# Designing a minibinder against an Actinomycetes thioesterase

Target thioesterase: MSDLPSFDDVSALPAQFDETVQPDQIDENGHMNIRHYFGFASWAVWKATEAAGVDQAYIDERGMSFFTVEQHLRYYGELRLGERFTVHSRLLERSGRAVHAMAFVLDQEREQLASTFELVYVHVDMAERKAVPIPEDVAKALDADIADHDALGWAAPVCGAMGVRR

Starting binder: SIYEEFADFFDVEVFDEDYDPDEEVVKKALKKYGIDEDEDVSEFVVFTDEDGDRWAFFVVERPGELSMVVIKLN

The predicted pose of the binder on its target:
């Protein structure tokens, strides 16, 4: 039922990685191991979170960070040794304490979506290990990114089982 | 297994891995994700992380698609 976005739709998001499948990334079948799909997708979301101000200095000085609480990887296509792929991320929505996001792996050889990675991550006080409100400065940065991504005009293929509470 | 690749990648110490968890836990997780009884759930593992939080990891295989889900249970 939900249609996947086209290669061109996802390509409108900036690529956070533009890579070629390396020999140390393939399994015994000659295809990129699934661990690298969720690895690159996780790193892409991480980069977006850092760009919103939640970097190492934030963690060290303010004692807060984001922890993932739900993840859903969908794998559609294999990538083979020497094939090019790109990784993109999109922020979907936030609450006062949590963010809902998706990353995408694009197969540049076949021009198709190889994988999606949907997640929810929660803002946490590191010492207390408890959810705490996202500070206004970070919230403003996240909202700007969400608005930019919403302006692309295509629907992210969310699973319907996860999200943020308001 | 996909679970072992996941656990190794996230560099997370895991404990009390249960490869045959309570049927109620499995049914609740699958129902949340709209996964029918006749679908191929090839892996389902419940584990505890170093902070004592419980998680479910599972894999659903469909023609032309594989889904991996990780959810916090508590």
């Amino acid at each position: 039922m939900s249609d996947l976005p086209s290669f061109d739709d996802v390509s409108a998001l900036p690529a956070q990685f533009d890579e070629t499948v390396q020999p140390d990334q393939i399994d015994e079948n000659g295809h990129m191991n699934i661990r690298h799909y969720f690895g690159f997708a996780s790193w892409a979301v991480w980069k977006a979170t850092e760009a919103a101000g939640v970097d190492q200095a934030y963690i060290d000085e303010r004692g807060m960070s984001f922890f993932t609480v739900e993840q859903h990887l969908r794998y559609y296509g294999e990538l083979r040794l020497g094939e090019r792929f790109t990784v993109h991320s999109r922020l979907l929505e936030r609450s006062g304490r949590a963010v809902h996001a998706m990353a995408f792996v694009l197969d540049q050889e076949r021009e198709q979506l190889a994988s999606t990675f949907e997640l929810v991550y929660v803002h946490v006080d590191m010492a207390e290990r408890k959810a705490v409100p996202i500070p206004e400065d970070v919230a403003k940065a996240l909202d700007a990114d969400i608005a930019d991504h919403d302006a692309l005009g295509w629907a992210a293929p969310v699973c319907g089982a996860m999200g943020v509470r308001r | 297994s996909i679970y072992e690749e996941f656990a190794d990648f996230f560099d997370v110490e895991v404990f009390d891995e249960d490869y045959d968890p309570d049927e109620e836990v499995v049914k609740k997780a699958l129902k949340k994700y709209g996964i029918d009884e006749d679908e191929d759930v090839s892996e389902f593992v419940v584990f505890t992380d170093e902070d004592g939080d419980r998680w479910a990891f599972f894999v659903v295989e469909r023609p032309g698609e594989l889904s991996m889900v990780v959810i916090k249970l508590n």

All structures and binding effects described here come from a structure prediction model, not from laboratory measurements.

## Design 1

What does Ile2→Val + Tyr3→Phe do to the starting binder?

The design ranks lower, so the starting binder remains the incumbent, the best so far and the base for further swaps. In the binder's first helix, Ile2 rests against target Ile34, which the shorter valine hardly reaches. Position 3 makes no lasting contact either way, and binder Asp8 loses its salt bridge to target Arg35.

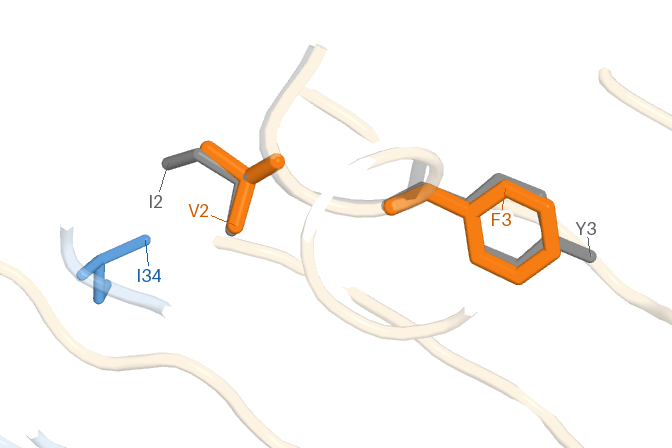
Ile2→Val + Tyr3→Phe near target Ile34, with old side chains gray, new ones orange and target residues blue. Throughout, dashed lines are the polar contacts of just the one model drawn; the text goes by what most predictions agree on, which may be fewer bonds.

## Design 2

How does Phe10→Ile + Tyr33→Lys fare?

It is far less likely to bind, by the model, which cannot place it reliably. In the incumbent, Phe10 lies against target Phe38, while Tyr33, in the second helix, hydrogen-bonds to target Glu70 and touches His72 and Ala161. Losing either ring could be responsible.

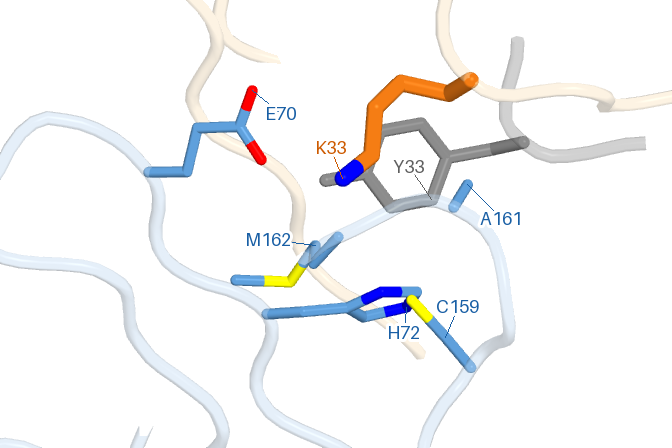
Tyr33→Lys with target Glu70, His72 and Ala161.

## Design 3

What follows from Phe9→Tyr + Tyr33→Phe?

The modelled interaction gets weaker. Binder Tyr9 keeps the packing on target Phe38, Gly39 and Trp43, adding hydrogen bonds to Trp43 and the Gly39 backbone. Binder Phe33 meets target Cys159, Ala161 and Met162, but leaves His72 and has no hydroxyl for Glu70. That loss may outweigh the new bonds, or burying a hydroxyl at position 9 may itself be costly.

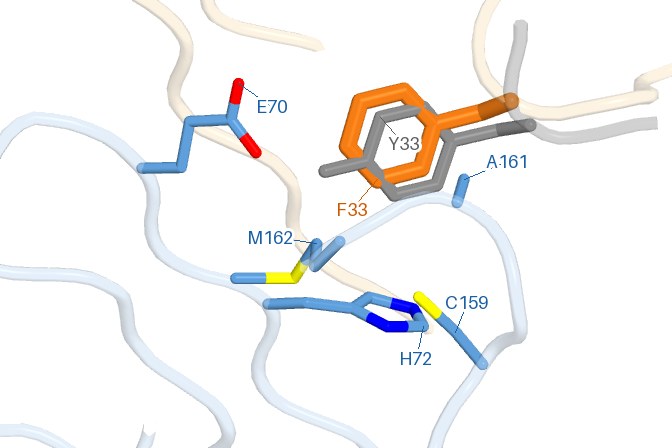
Tyr33→Phe among target Glu70, His72, Cys159, Ala161 and Met162.

## Design 4

Where does Glu5→Trp + Phe9→Thr + Tyr33→His rank?

It ranks far lower. Binder His33 preserves the hydrogen bond to target Glu70, so suspicion falls on the first helix. There, Trp5 touches target Arg35 without the old salt bridge, the small Thr9 gives up the ring's packing, and binder Phe6 loses target Phe38.

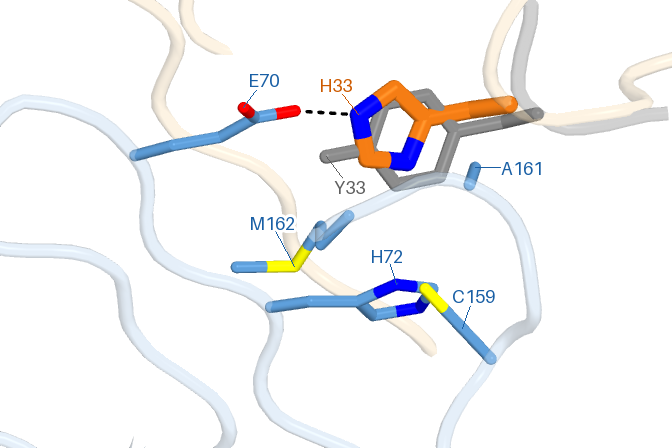
Tyr33→His beside target Glu70, Ala161 and Met162.

## Design 5

What is the effect of Gly64→Ile + Glu65→Phe?

The pair is predicted to be neutral and is not kept. Binder loop position 64 only grazes the target either way. On the binder's fourth strand, Phe65 trades a salt bridge with target Arg74 for packing against it and still touches Tyr76, suggesting that packing can substitute for charge here.

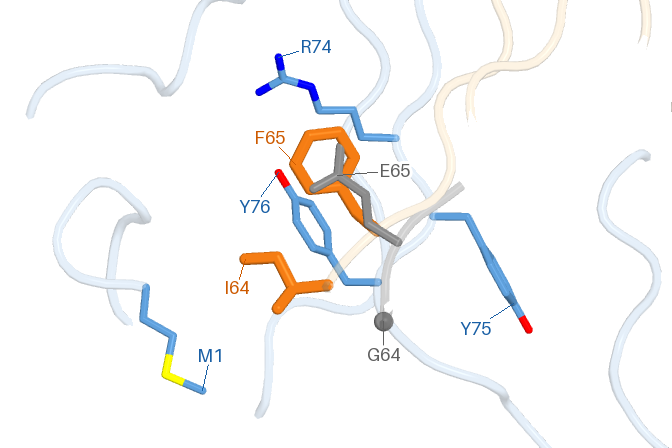
Gly64→Ile + Glu65→Phe with target Arg74, Tyr75 and Tyr76.

## Design 6

How does Phe9→Trp + Leu66→Trp compare with the incumbent?

It is less likely to bind, by the model. Binder Trp9 picks up target Arg35 but loses Trp43, perhaps because the larger ring fits poorly. Binder Trp66 keeps its backbone hydrogen bond to target Tyr75 and also reaches Ile34, yet the added bulk brings no net benefit.

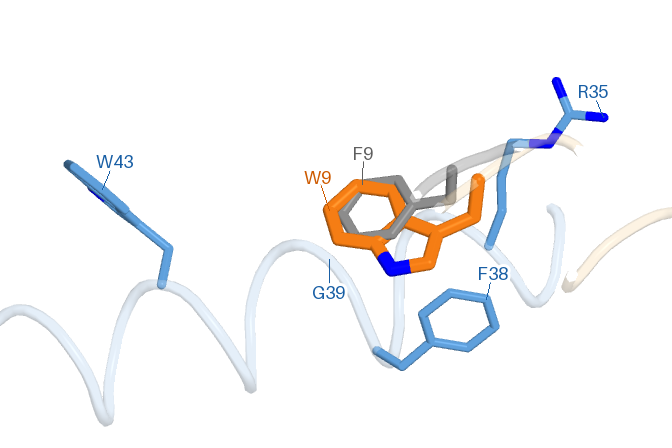
Phe9→Trp with target Arg35, Phe38, Gly39 and Trp43.

## Design 7

What happens with Phe6→Pro + Glu65→Asp + Val69→Ser?

The swaps are predicted to be strongly deleterious, and no dependable complex emerges. Proline removes the ring that met target Phe38 and may distort the first helix. Aspartate shortens the reach toward target Arg74, and serine offers less nonpolar surface to target His72. Their shares of the loss cannot be separated.

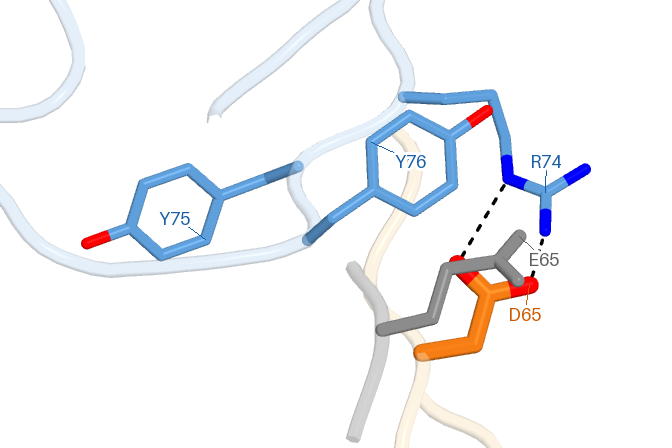
Glu65→Asp near target Arg74, Tyr75 and Tyr76.

## Design 8

How does the model judge Trp55→Ser + Gly64→Leu?

The design ranks much lower. Trp55, on the binder's third strand, covers target Val69, and serine loses that contact, while Leu64 merely brushes target Tyr76. Binder Glu5 also loses its salt bridge to target Arg35, and binder Leu66 its packing on target Tyr75. Since design 5 tolerates a similar residue at 64, the missing tryptophan is the likelier cause.

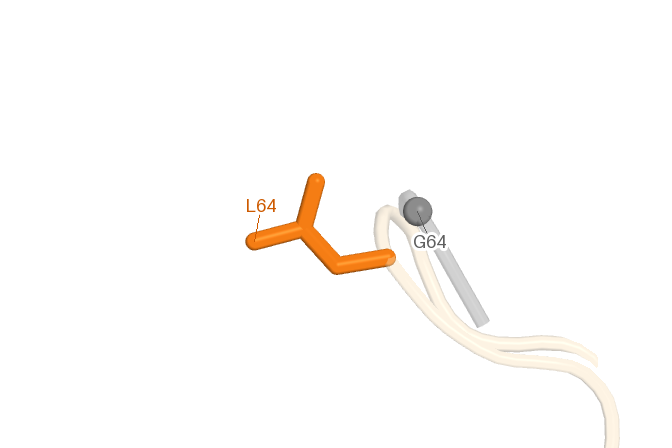
Gly64→Leu, with no target residue near enough to draw.

## Design 9

What comes of Phe9→Val + Lys32→Ala + Val69→Ile?

The modelled interaction gets much weaker. Binder Val9 scarcely reaches the target helix that the ring lay against, and Ala32 cannot replace lysine's salt bridge to target Glu70. Binder Ile69 still contacts target His72, so the first two swaps probably matter more.

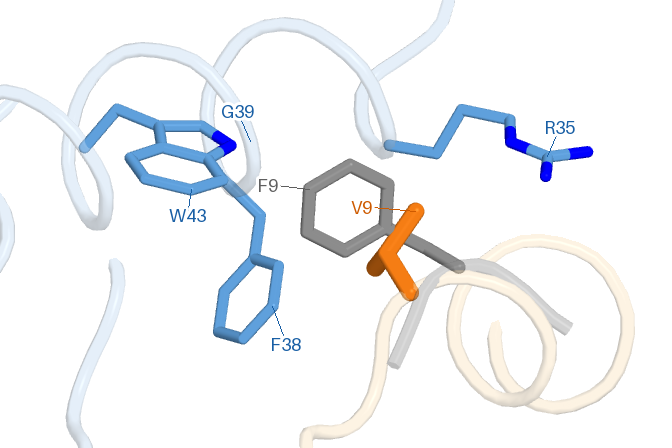
Phe9→Val with target Arg35, Phe38, Gly39 and Trp43.

## Design 10

Where does Glu5→Gln + Phe10→Met + Lys32→Phe land?

It ranks far below the incumbent, with its position on the target uncertain. The swaps remove the charges that paired with target Arg35 and Glu70, along with a ring against Phe38. Any of these losses could contribute.

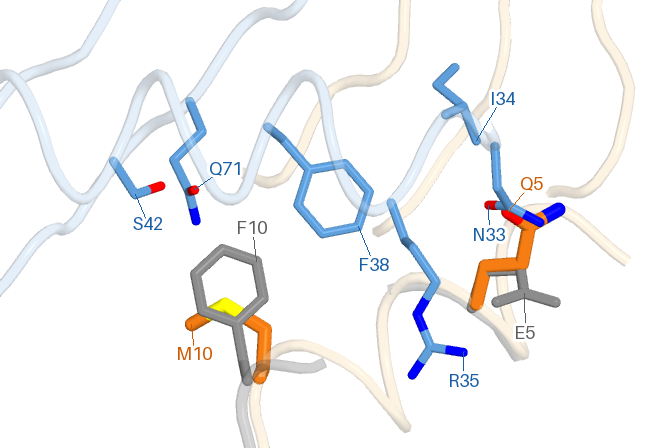
Glu5→Gln + Phe10→Met overlaid on the incumbent's pose, near target Arg35, Phe38 and Ser42.

## Design 11

What is predicted for Lys32→Phe + Trp55→Tyr + Ser67→Tyr?

Binding becomes far less likely, by the model, and no convincing arrangement is found. In the incumbent, these positions hold a salt bridge to target Glu70, packing on target Val69 and a hydrogen bond to target His72, respectively. The lost charge, a smaller ring at 55 or crowding at 67 might each hurt.

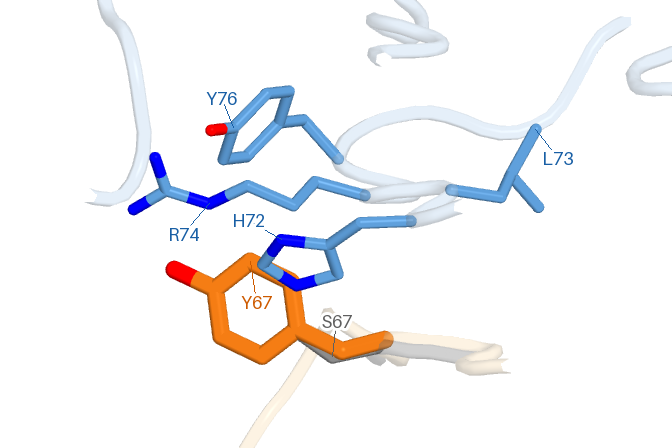
Ser67→Tyr overlaid on the incumbent's pose, beside target His72, Arg74 and Tyr76.

## Design 12

How does Phe10→Val + Glu65→Lys turn out?

The pair is predicted to be highly deleterious, leaving no trustworthy binding mode. Lysine could repel target Arg74, and valine removes a ring from target Phe38. Designs 2 and 10 also lose this ring and fare similarly, which implicates binder Phe10 without isolating it.

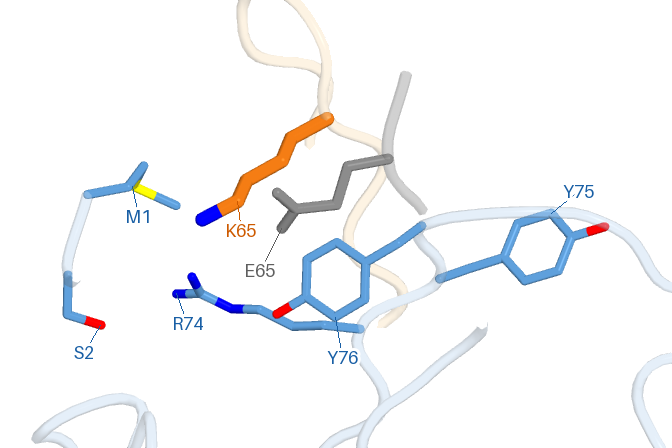
Glu65→Lys near target Arg74, Tyr75 and Tyr76.

## Design 13

What does Glu5→Ser + Phe10→Tyr do?

It weakens the modelled interaction. Binder Ser5 still touches target Arg35 but forms no salt bridge. Binder Tyr10 leaves target Phe38 and only skims Gln71, hinting that even an added hydroxyl is unwelcome at this position.

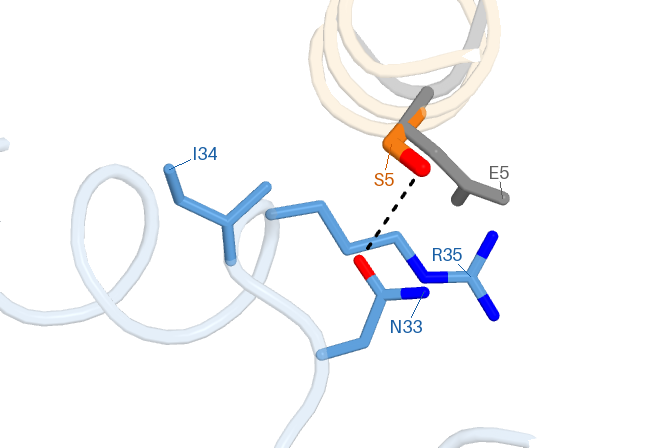
Glu5→Ser with target Asn33, Ile34 and Arg35.

## Design 14

How does Glu65→Val + Ser67→Glu fare?

It ranks higher, and both swaps pass into the new incumbent. Binder Val65 gives up the salt bridge but lies against target Arg74 and Tyr76. Binder Glu67 keeps a hydrogen bond to target His72 and adds packing on His72 and Arg74, while binder Glu5 gains contact with target Asn33. Valine's preference for strands and a longer, acidic side chain beside Arg74 may both help.

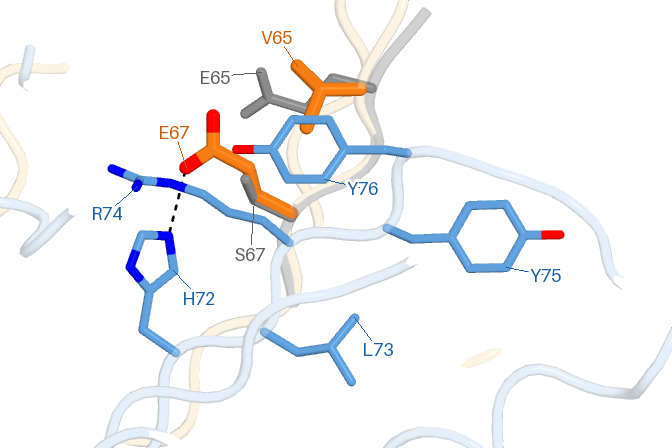
Glu65→Val + Ser67→Glu with target His72, Arg74 and Tyr76.

## Design 15

What follows from Phe6→Tyr + Asp8→Glu + Asp53→Asn?

The design is more likely to bind, by the model, and becomes the incumbent with all three swaps. Binder Tyr6 stays on target Phe38 and adds packing and a hydrogen bond with Gln71, which binder Val70 now also leans on. Binder Glu8 retains the salt bridge to target Arg35, and position 53 has no lasting contact. Tyrosine is the plausible driver, though it is not tested alone.

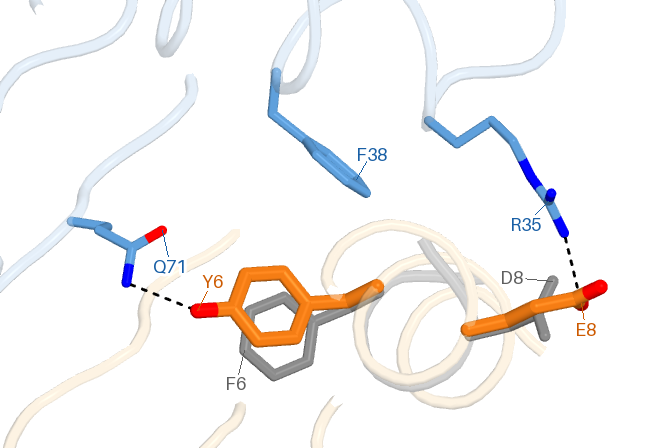
Phe6→Tyr + Asp8→Glu with target Arg35, Phe38 and Gln71.

## Design 16

What is the effect of Asp51→Asn + Met68→Ile?

The swaps are predicted to be deleterious and are dropped. In a binder loop, Asn51 reduces a salt bridge with target Arg129 to a hydrogen bond. Binder Ile68 keeps methionine's contacts with target Phe38 and Leu73 and adds Ile34. However, binder Ile2, Tyr6 and Phe9 lose packing on target Ile34, Gln71 and Phe38, respectively, so the branched side chain may displace the first helix.

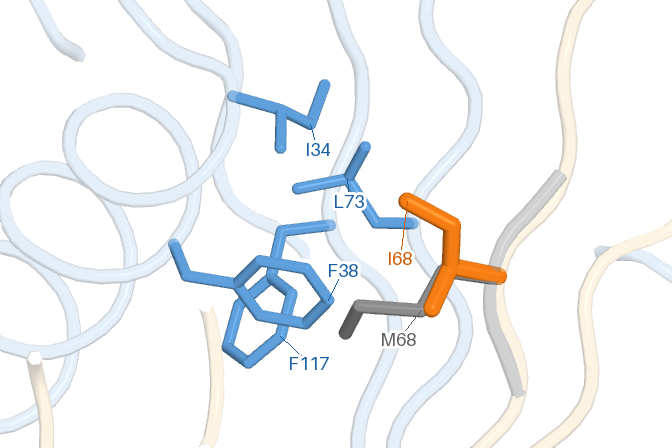
Met68→Ile among target Ile34, Phe38, Leu73 and Phe117.

## Design 17

Where does Ile2→Val + Phe9→Arg rank?

It ranks lower. Binder Val2 again hardly reaches target Ile34, although binder Met68 now does. Arg9 retains only target Phe38 of the ring's partners and may be repelled by target Arg35. Binder Tyr6 also loses its hold on target Gln71, and binder Glu5 its packing on Arg35.

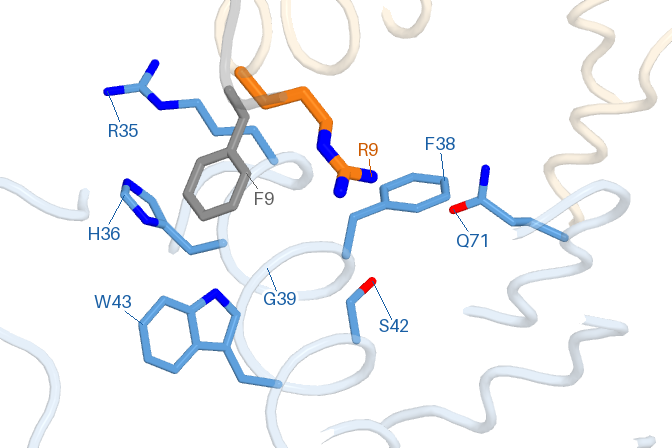
Phe9→Arg with target Arg35, Phe38, Trp43 and Gln71.

## Design 18

What happens with Glu5→Ile + Gly64→Tyr?

The modelled interaction gets far weaker, with no reliable placement, and the incumbent stands. Isoleucine cannot reproduce Glu5's salt bridge to target Arg35 or its hydrogen bond to target Asn33. Binder Gly64 has little target contact, but replacing it with tyrosine could strain the loop.

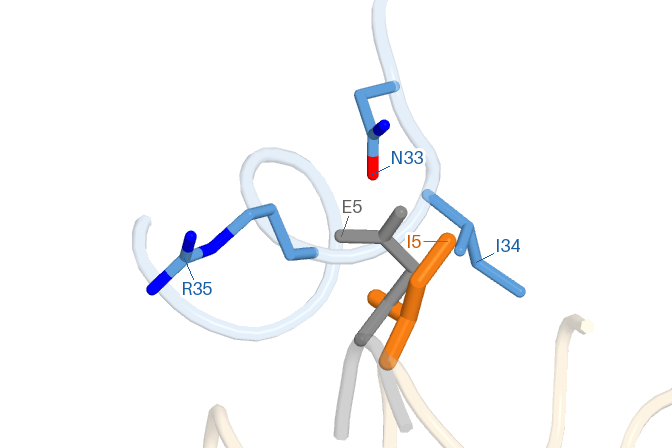
Glu5→Ile near target Asn33, Ile34 and Arg35.

## What this target wants from a binder

The best overall is design 15, which ranks far higher than the start and carries Phe6→Tyr + Asp8→Glu + Asp53→Asn + Glu65→Val + Ser67→Glu.

Final binder: SIYEEYAEFFDVEVFDEDYDPDEEVVKKALKKYGIDEDEDVSEFVVFTDEDGNRWAFFVVERPGVLEMVVIKLN

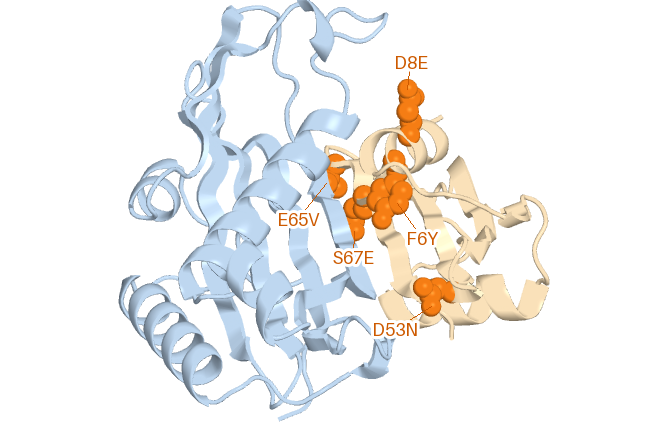
The final complex, with the target pale blue, the binder pale orange and side chains that differ from the start as orange spheres.

The predictions favor a binder whose fourth strand pairs with a target strand, through backbone hydrogen bonds from binder Leu66, Met68, Val70 and Lys72 to target Tyr75, Leu73, Gln71 and Val69. Along it, they prefer binder Val65 and Glu67 together, covering target His72, Arg74 and Tyr76.

On the binder's first helix, they favor aromatic rings around target Phe38: phenylalanines at 9 and 10, and a tyrosine at 6 that also bonds to target Gln71. Acidic side chains at 5 and 8 face target Arg35, and isoleucine at 2 reaches target Ile34. Elsewhere, binder Lys32 and Tyr33 hold target Glu70, binder Trp55 covers target Val69, and binder Asp51 pairs with target Arg129.

Because every design combines swaps, single-position preferences remain inferences. Still, the predictions disfavor designs that replace either phenylalanine, shrink Ile2 or Trp55, alter Tyr33, or remove the charges at binder positions 5, 32 and 51. They give little reason to pursue a new contact at the expense of these existing ones.